Designing a minibinder for a Chelatococcus DUF3168 protein

The target is a DUF3168 domain-containing protein from an unclassified Chelatococcus, possibly just one domain of it.

Target sequence: MEVTHALQAAAVAALKASPAVTALVAGRVLDRVPDKTAFPYVNLSGFQLIQDDADCIDGAEIFFDVHVWSRTVARTESADIAGAVREVLHKATLLLTDAELTELEHRDTRYMRDPDGVTNHAVVTFRALIEAL

Starting binder: GLSPEEEERNEAEFQATTARFHKAMEEGDQAKARALLEEAARMDNPILKIALHTFRQQFRKKFLGQ

Predicted structure:
């Protein structure tokens, strides 16, 4: 299994397995967002495999984003969901198919409100170090 | 891979199993939670195979103090 796909599958499964995340978004942790998806929801995207010019012989460095989408007057819902996402993934030990996750860390969270004034968006960025088995 | 129909069945099975496990955990029913972990381990469901790692960590933390 390609390492980016393995990481995405494991991250999605971990988020869906979290009671804190599920209480906020139910099962709406998506890799592809269907039309008319109910708010709030989370989707993963922006997977970027980084070429290592150094001595990383058997590993991959991958950055990815977890997007939080919320439609409430207050911004607390998107912040609560982003916090739950960080609690699940930051330094998580995840099982990857045919690979080993050696490090997973939160790097950045950015909050935005869409021009419509009611859609809140958080982007939670993670860095993963993975070795193929 | 899997057909769209197979993926939908796997997703529905995963969601149902997760809901049953979380309910047993919320109720503090250790025996039922353990039985659900054993059941999930026997399912031919690639999402559950990955998620079992997380479910076992949740179980140990709640019932075994780890």
């Amino acid at each position: 299994m390609e390492v980016t796909h393995a990481l995405q599958a494991a991250a999605v499964a971990a988020l869906k397995a979290s009671p804190a995340v599920t209480a906020l978004v139910a099962g709406r942790v998506l890799d592809r967002v269907p039309d008319k998806t109910a708010f709030p929801y989370v989707n993963l995207s922006g997977f970027q495999l980084i070429q290592d010019d150094a001595d990383c012989i058997d590993g991959a460095e991958i950055f990815f984003d977890v997007h939080v989408w919320s439609r409430t007057v207050a911004r607390t819902e998107s912040a609560d969901i982003a916090g739950a996402v960080r609690e699940v993934l930051h330094k998580a030990t995840l099982l990857l198919t045919d690979a080993e996750l050696t490090e997973l860390e939160h790097r950045d969270t950015r909050y935005m409100r869409d021009p419509d004034g009611v859609t809140n968006h958080a982007v939670v960025t993670f860095r993963a170090l993975i070795e193929a088995l | 891979g899997l057909s769209p129909e197979e993926e939908e069945r796997n997703e529905a099975e995963f969601q149902a199993t997760t809901a049953r496990f979380h309910k047993a955990m919320e109720e503090g029913d250790q025996a039922k939670a353990r039985a659900l972990l054993e059941e999930a381990a026997r399912m031919d469901n690639p999402i559950l195979k990955i998620a079992l790692h997380t479910f076992r960590q949740q179980f140990r933390k709640k019932f075994l103090g780890q």

None of these binders has been made or tested, so every structure and binding effect is a prediction.

The first variant is F14I+T18V+A51H. The binder's Phe14 packs against target Lys16, while its Thr18 and Ala51 graze target Ala17 and nearby residues. This variant is predicted to engage the target less tightly than the parent, meaning the best design so far, and is dropped. No reliable pose emerges, but losing the aromatic ring or crowding position 51 could be responsible.

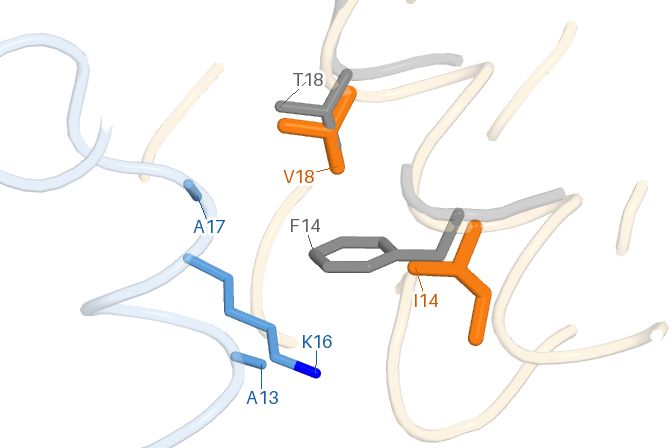
F14I and T18V laid onto the parent's pose by target Ala13, Lys16 and Ala17, with old side chains gray, new ones orange and target residues blue. Only one of the repeated predictions is pictured each time, with dashes for its possible hydrogen bonds; only those that persist from model to model count as bonds in the text.

Next comes T18S+R34E+E38D. Binder Thr18 brushes target Lys16 and Ala17, while Arg34 and Glu38, on the binder's second helix, make no lasting contact. The modelled interaction is stronger, and this becomes the parent. Ser18 brushes only Lys16 and the other two stay off the interface, so the contacts don't explain the gain.

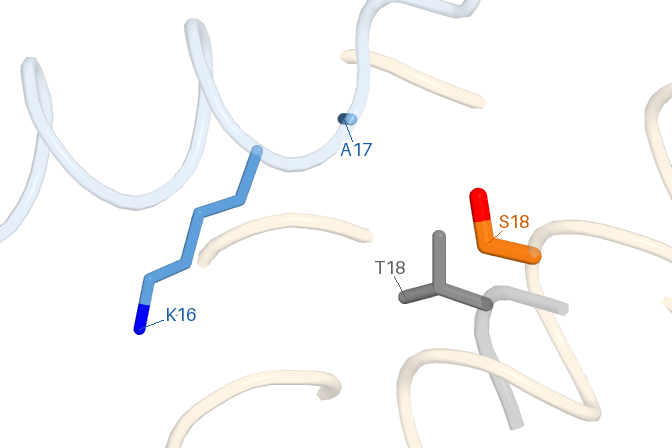
T18S near target Lys16 and Ala17.

S18T+T54Y restores the first-helix threonine and replaces Thr54, which rests on target Ala17 from the binder's third helix. It produces looser predicted binding, and the parent stays. The pose is uncertain. A tyrosine may be hard to accommodate among these particular neighbours, but the two substitutions can't be separated.

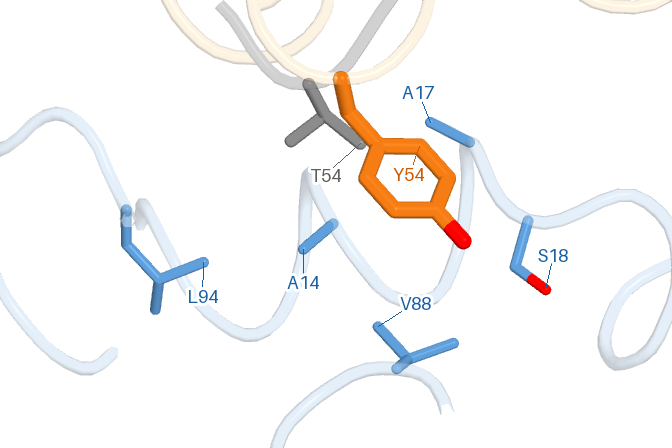
T54Y with target Ala14, Ala17, Ser18, Val88 and Leu94.

Binder Phe55 also packs on target Ala17. If we introduce F55Q alone, we see much looser predicted binding, with no dependable pose, and keep the parent. An alanine's methyl group offers nothing to a polar amide, so the hydrophobic cover of the ring probably matters.

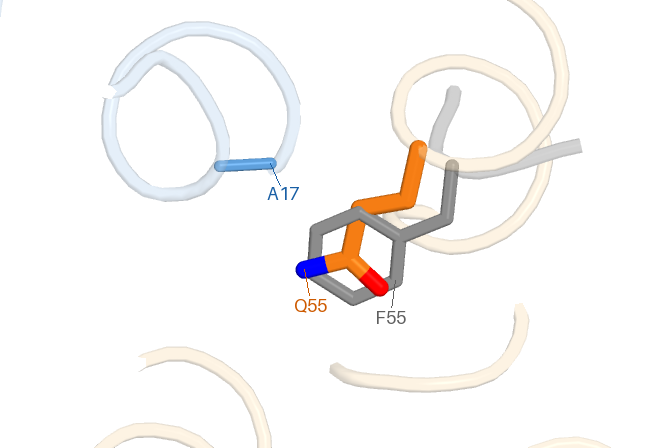
F55Q beside target Ala17.

Binder Ala51 sits just within reach of target Ala13 and Ala17. After A51L, the predicted affinity is far lower, and the variant is discarded. The model cannot place it with confidence. Leucine likely needs more room than this spot allows, which would also fit the earlier histidine.

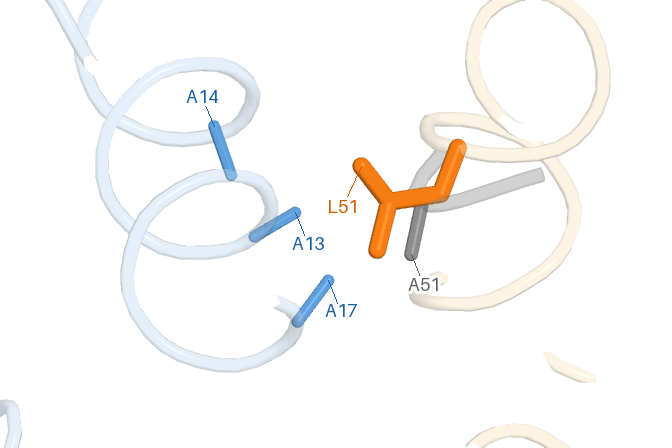
A51L facing target Ala13, Ala14 and Ala17.

E34R+T54V+Q57L changes the binder's noncontacting Glu34, its Thr54 on target Ala17, and its Gln57, now only skimming target Thr93. The variant is predicted to engage less tightly than the parent, which stands. No clear pose results. Removing polar groups at 54 and 57 may hurt, as may reversing the charge at 34.

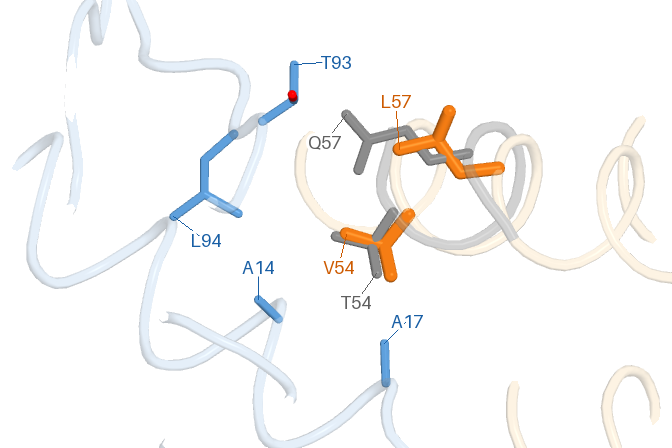
T54V and Q57L with target Ala14, Ala17, Thr93 and Leu94.

I47V+I50T shrinks two third-helix residues. Binder Ile47 grazes target Ala13, and Ile50 lies across target Ala9, Ala10 and Ala13. The computed interaction is weaker, so neither substitution is kept. The pose is unresolved, but this parent may depend on Ile50 to cover that alanine patch.

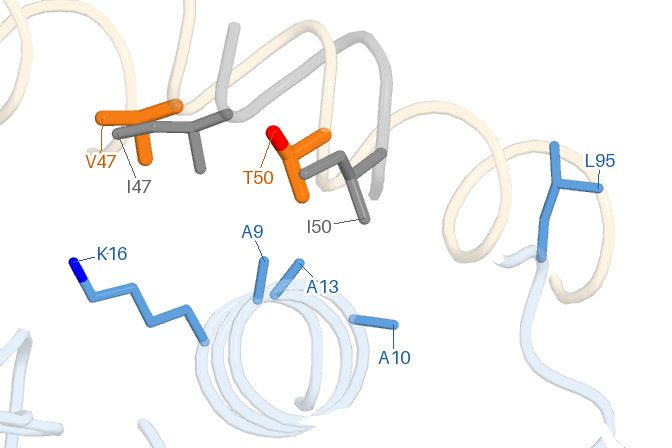
I50T and I47V with target Ala9, Ala10, Ala13, Lys16 and Leu95.

E11A+F55L alters binder Glu11, which forms a salt bridge with target Lys16, and Phe55, over target Ala17. It produces much looser predicted binding, without a credible pose, and is set aside. Alanine cannot pair with lysine, and leucine lacks the ring's broad face. Either loss could contribute.

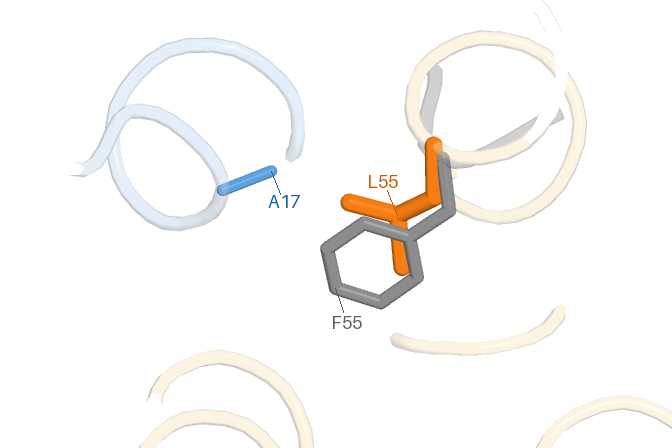
F55L beside target Ala17.

In the binder, Ile50 covers the target's alanine patch, Phe55 meets target Ala17, and Gln58 hydrogen bonds to that residue's backbone. With I50W+F55Q+Q58N, we see far looser binding in the model and no settled pose, so the parent remains. F55Q was damaging alone, so this says little about the bulky tryptophan or shorter asparagine.

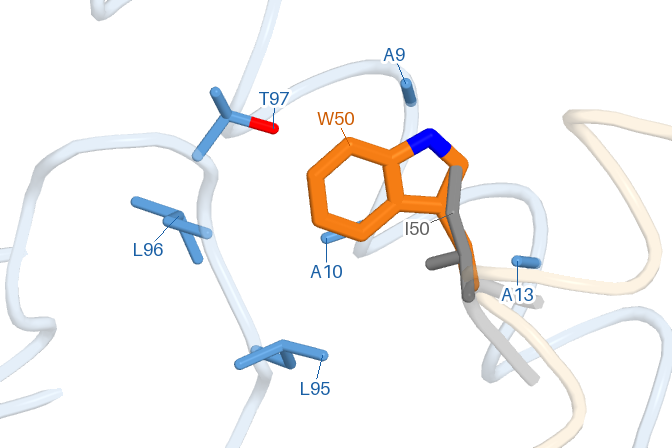
I50W among target Ala9, Ala10, Ala13, Leu95, Leu96 and Thr97.

Binder Ile47 grazes target Ala13, and Thr54 rests on target Ala17. Binder His53 hydrogen bonds to the backbone of target Thr93 and packs against Leu94 and Leu95 in the same loop. After I47V+H53Y+T54Y, the predicted affinity is higher, giving a new parent.

Val47 leaves the interface, and Tyr53 packs on target Thr93 and Leu95 without the old hydrogen bond. Tyr54 spans target Ala13, Ala14, Ala17 and Leu94 and hydrogen bonds to the Leu95 backbone, while binder Ile50 lets go of Ala9 and Ala10. Bridging the target's helix and loop plausibly helps. Yet T54Y and I47V each appeared in a losing variant, so the credit belongs to the combination.

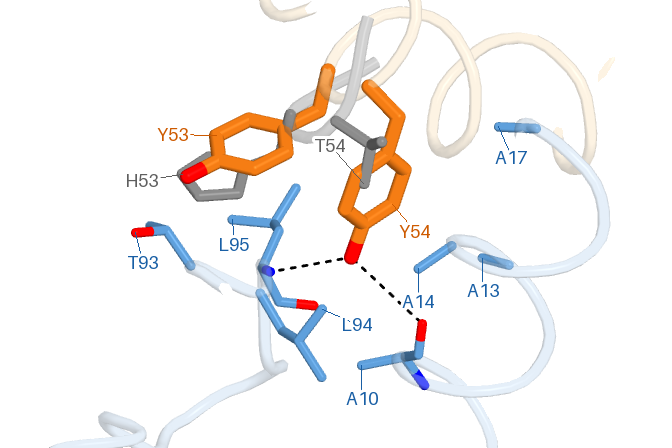
T54Y and H53Y with target Ala10, Ala13, Ala14, Ala17, Thr93, Leu94 and Leu95.

K49R changes a third-helix lysine that has no persistent target contact. The binder bearing it is predicted to engage about as tightly as the parent, which is retained. Arginine keeps the charge and also stays off the target, probably leaving the interface undisturbed.

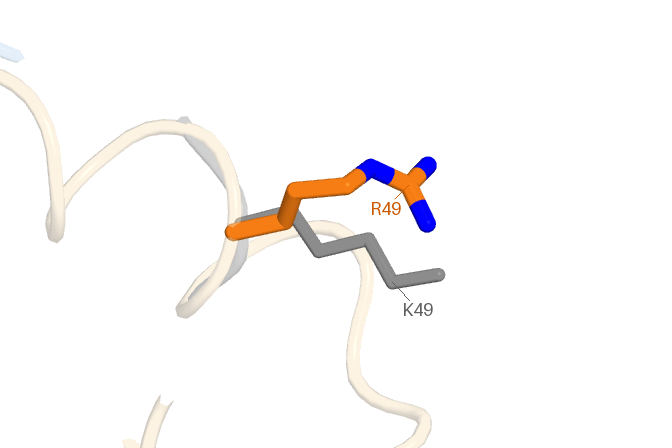
K49R, with no target residue close enough to draw.

Q15A+Y53F+Q57E follows. Binder Gln15 brushes target Gly27, Tyr53 leans on target Thr93 and Leu95, and Gln57 hydrogen bonds to the Thr93 backbone. The modelled interaction is much weaker, with no trustworthy pose, and the parent carries on. Glutamate cannot donate a hydrogen bond as glutamine can, though the lost tyrosine hydroxyl or trimmed Gln15 could also matter.

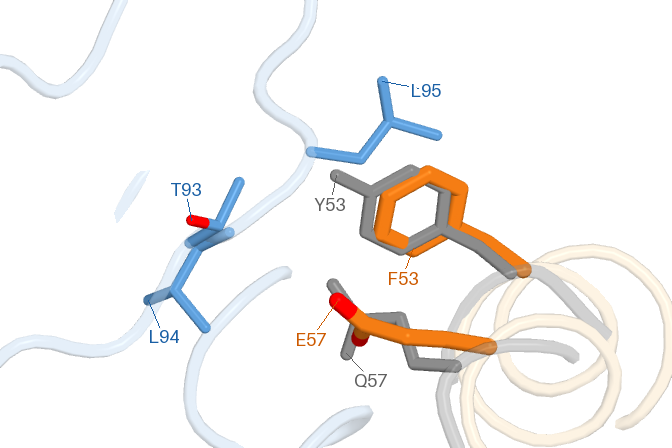
Y53F and Q57E by target Thr93, Leu94 and Leu95.

A51V+Y54V+F55M changes binder Ala51, close to target Ala17, the bridging Tyr54, and Phe55, which packs on Ala17. It produces far looser predicted binding and is rejected. No firm pose is found. Valine is presumably too short to span helix and loop, and the other substitutions disturb positions that already look sensitive.

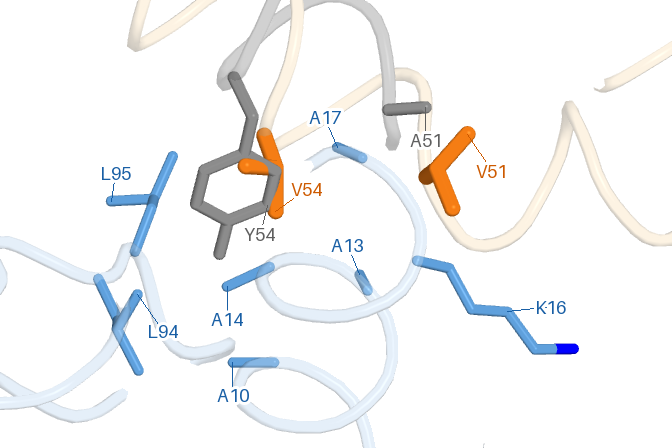
Y54V and A51V with target Ala10, Ala13, Ala14, Lys16, Ala17, Leu94 and Leu95.

Thr17, on the binder's first helix, has no stable contact with the target. If we introduce T17W, we see tighter predicted binding, and it joins the parent. Trp17 makes no steady contact either, but binder Ala51 now packs on target Ala13, and binder His22 loses its hydrogen bond to the target's Ala17 backbone. The effect seems indirect, perhaps through how the binder's helices sit together.

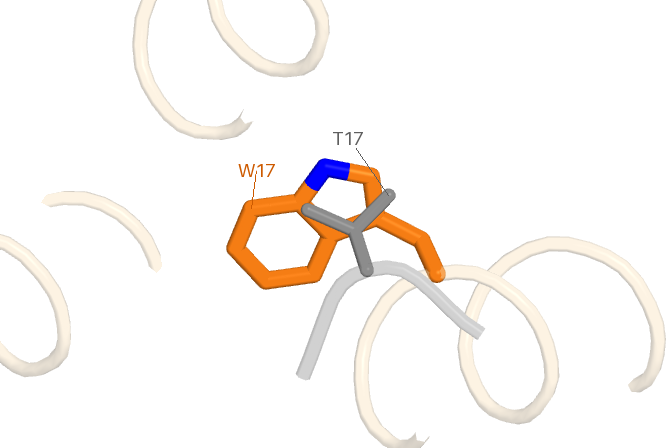
T17W, with no target residue near enough to show.

Binder Ser18 skims target Lys16, and Ile50 now packs only on target Ala13. After S18T+I50T, the predicted affinity is far higher, and both are carried forward. Thr18 has no steady contact, Thr50 keeps the packing on Ala13, and binder Ala51 no longer packs there. These contacts hardly explain so large a gain. Both substitutions featured in earlier losses, so context seems important: with Tyr54 covering the alanines, a smaller residue may now suit position 50.

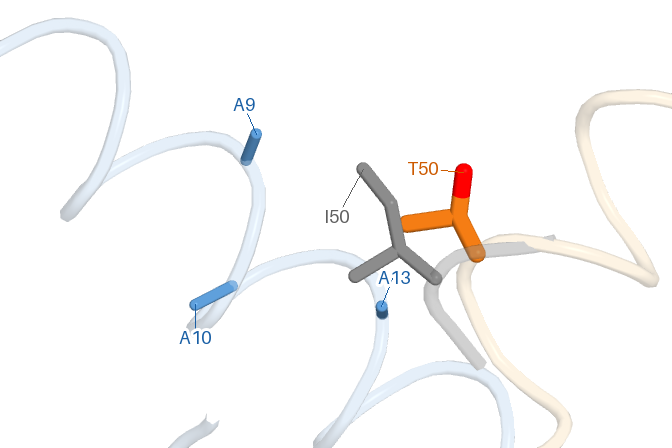
I50T next to target Ala9, Ala10 and Ala13.

H22D+V47L+F55A alters binder His22, which packs on target Pro19 and again hydrogen bonds to the target's Ala17 backbone. Binder Val47 grazes target Lys16, and Phe55 covers Ala17. The variant is predicted to engage much less tightly, with no convincing pose, so the parent holds. Aspartate lacks histidine's ring and hydrogen bond donor, and alanine at 55 likely leaves a gap.

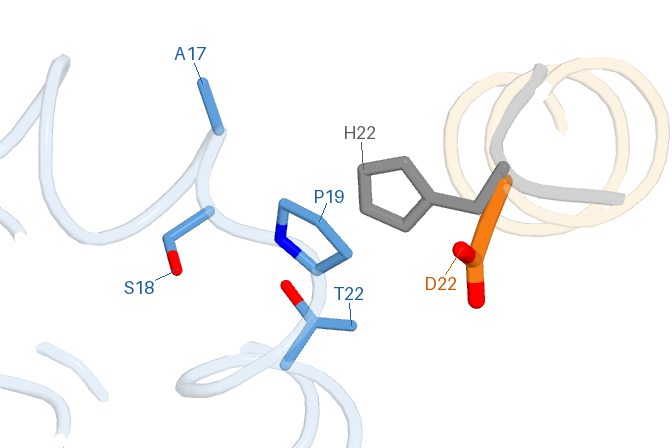
H22D laid onto the parent's pose by target Ala17, Ser18, Pro19 and Thr22.

E11I+H22N+Q58E changes binder Glu11, paired with target Lys16, along with His22 and Gln58, which both hydrogen bond to the target's Ala17 backbone. The computed interaction is far weaker, and the variant is dropped. Its pose is undetermined. Isoleucine cannot form the salt bridge and glutamate would be a poor partner for a backbone carbonyl, but no substitution can be blamed individually.

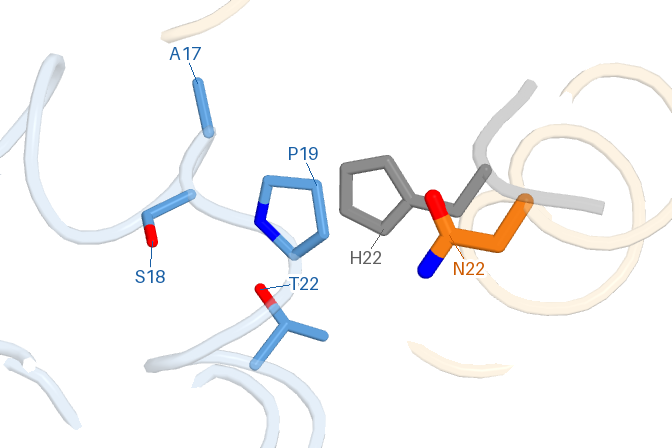
H22N with target Ala17, Ser18, Pro19 and Thr22.

The best design overall is the parent reached with S18T+I50T. It differs from the start by T17W+R34E+E38D+I47V+I50T+H53Y+T54Y and is predicted to bind far better, with a confidently modelled interface.

Final binder: GLSPEEEERNEAEFQAWTARFHKAMEEGDQAKAEALLDEAARMDNPVLKTALYYFRQQFRKKFLGQ

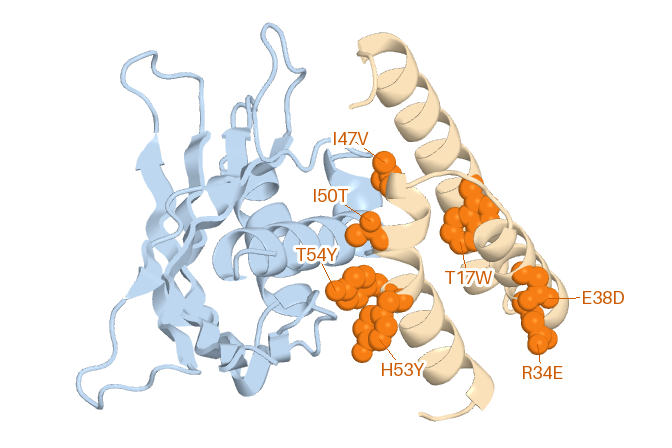
The final complex, with the target pale blue, the binder pale orange and side chains that differ from the start as orange spheres.

The predictions favor a binder that covers the target's alanine-rich helix and reaches the neighbouring loop. In the binder's third helix, that means Tyr54 on target Ala13, Ala14 and Leu94 with a hydrogen bond to the Leu95 backbone, Tyr53 on Leu95, Phe55 on Ala17, and, alongside these tyrosines, a modest threonine at 50 on Ala13. Around this core, they favor an acidic Glu11 and aromatic Phe14 against target Lys16, a His22 ring on target Pro19, and hydrogen bond donors at 22 and 58 for the Ala17 backbone, though these were only changed in groups. Tryptophan at binder position 17 is favored despite lying off the interface.

The predictions argue most directly against leucine at binder position 51 and glutamine at 55. More broadly, every variant that enlarged Ala51, replaced Phe55 or put an acid at 22, 57 or 58 fared worse. Positions 18, 47, 50 and 54 are best judged in combination, since the same substitutions there appear in both predicted gains and predicted losses.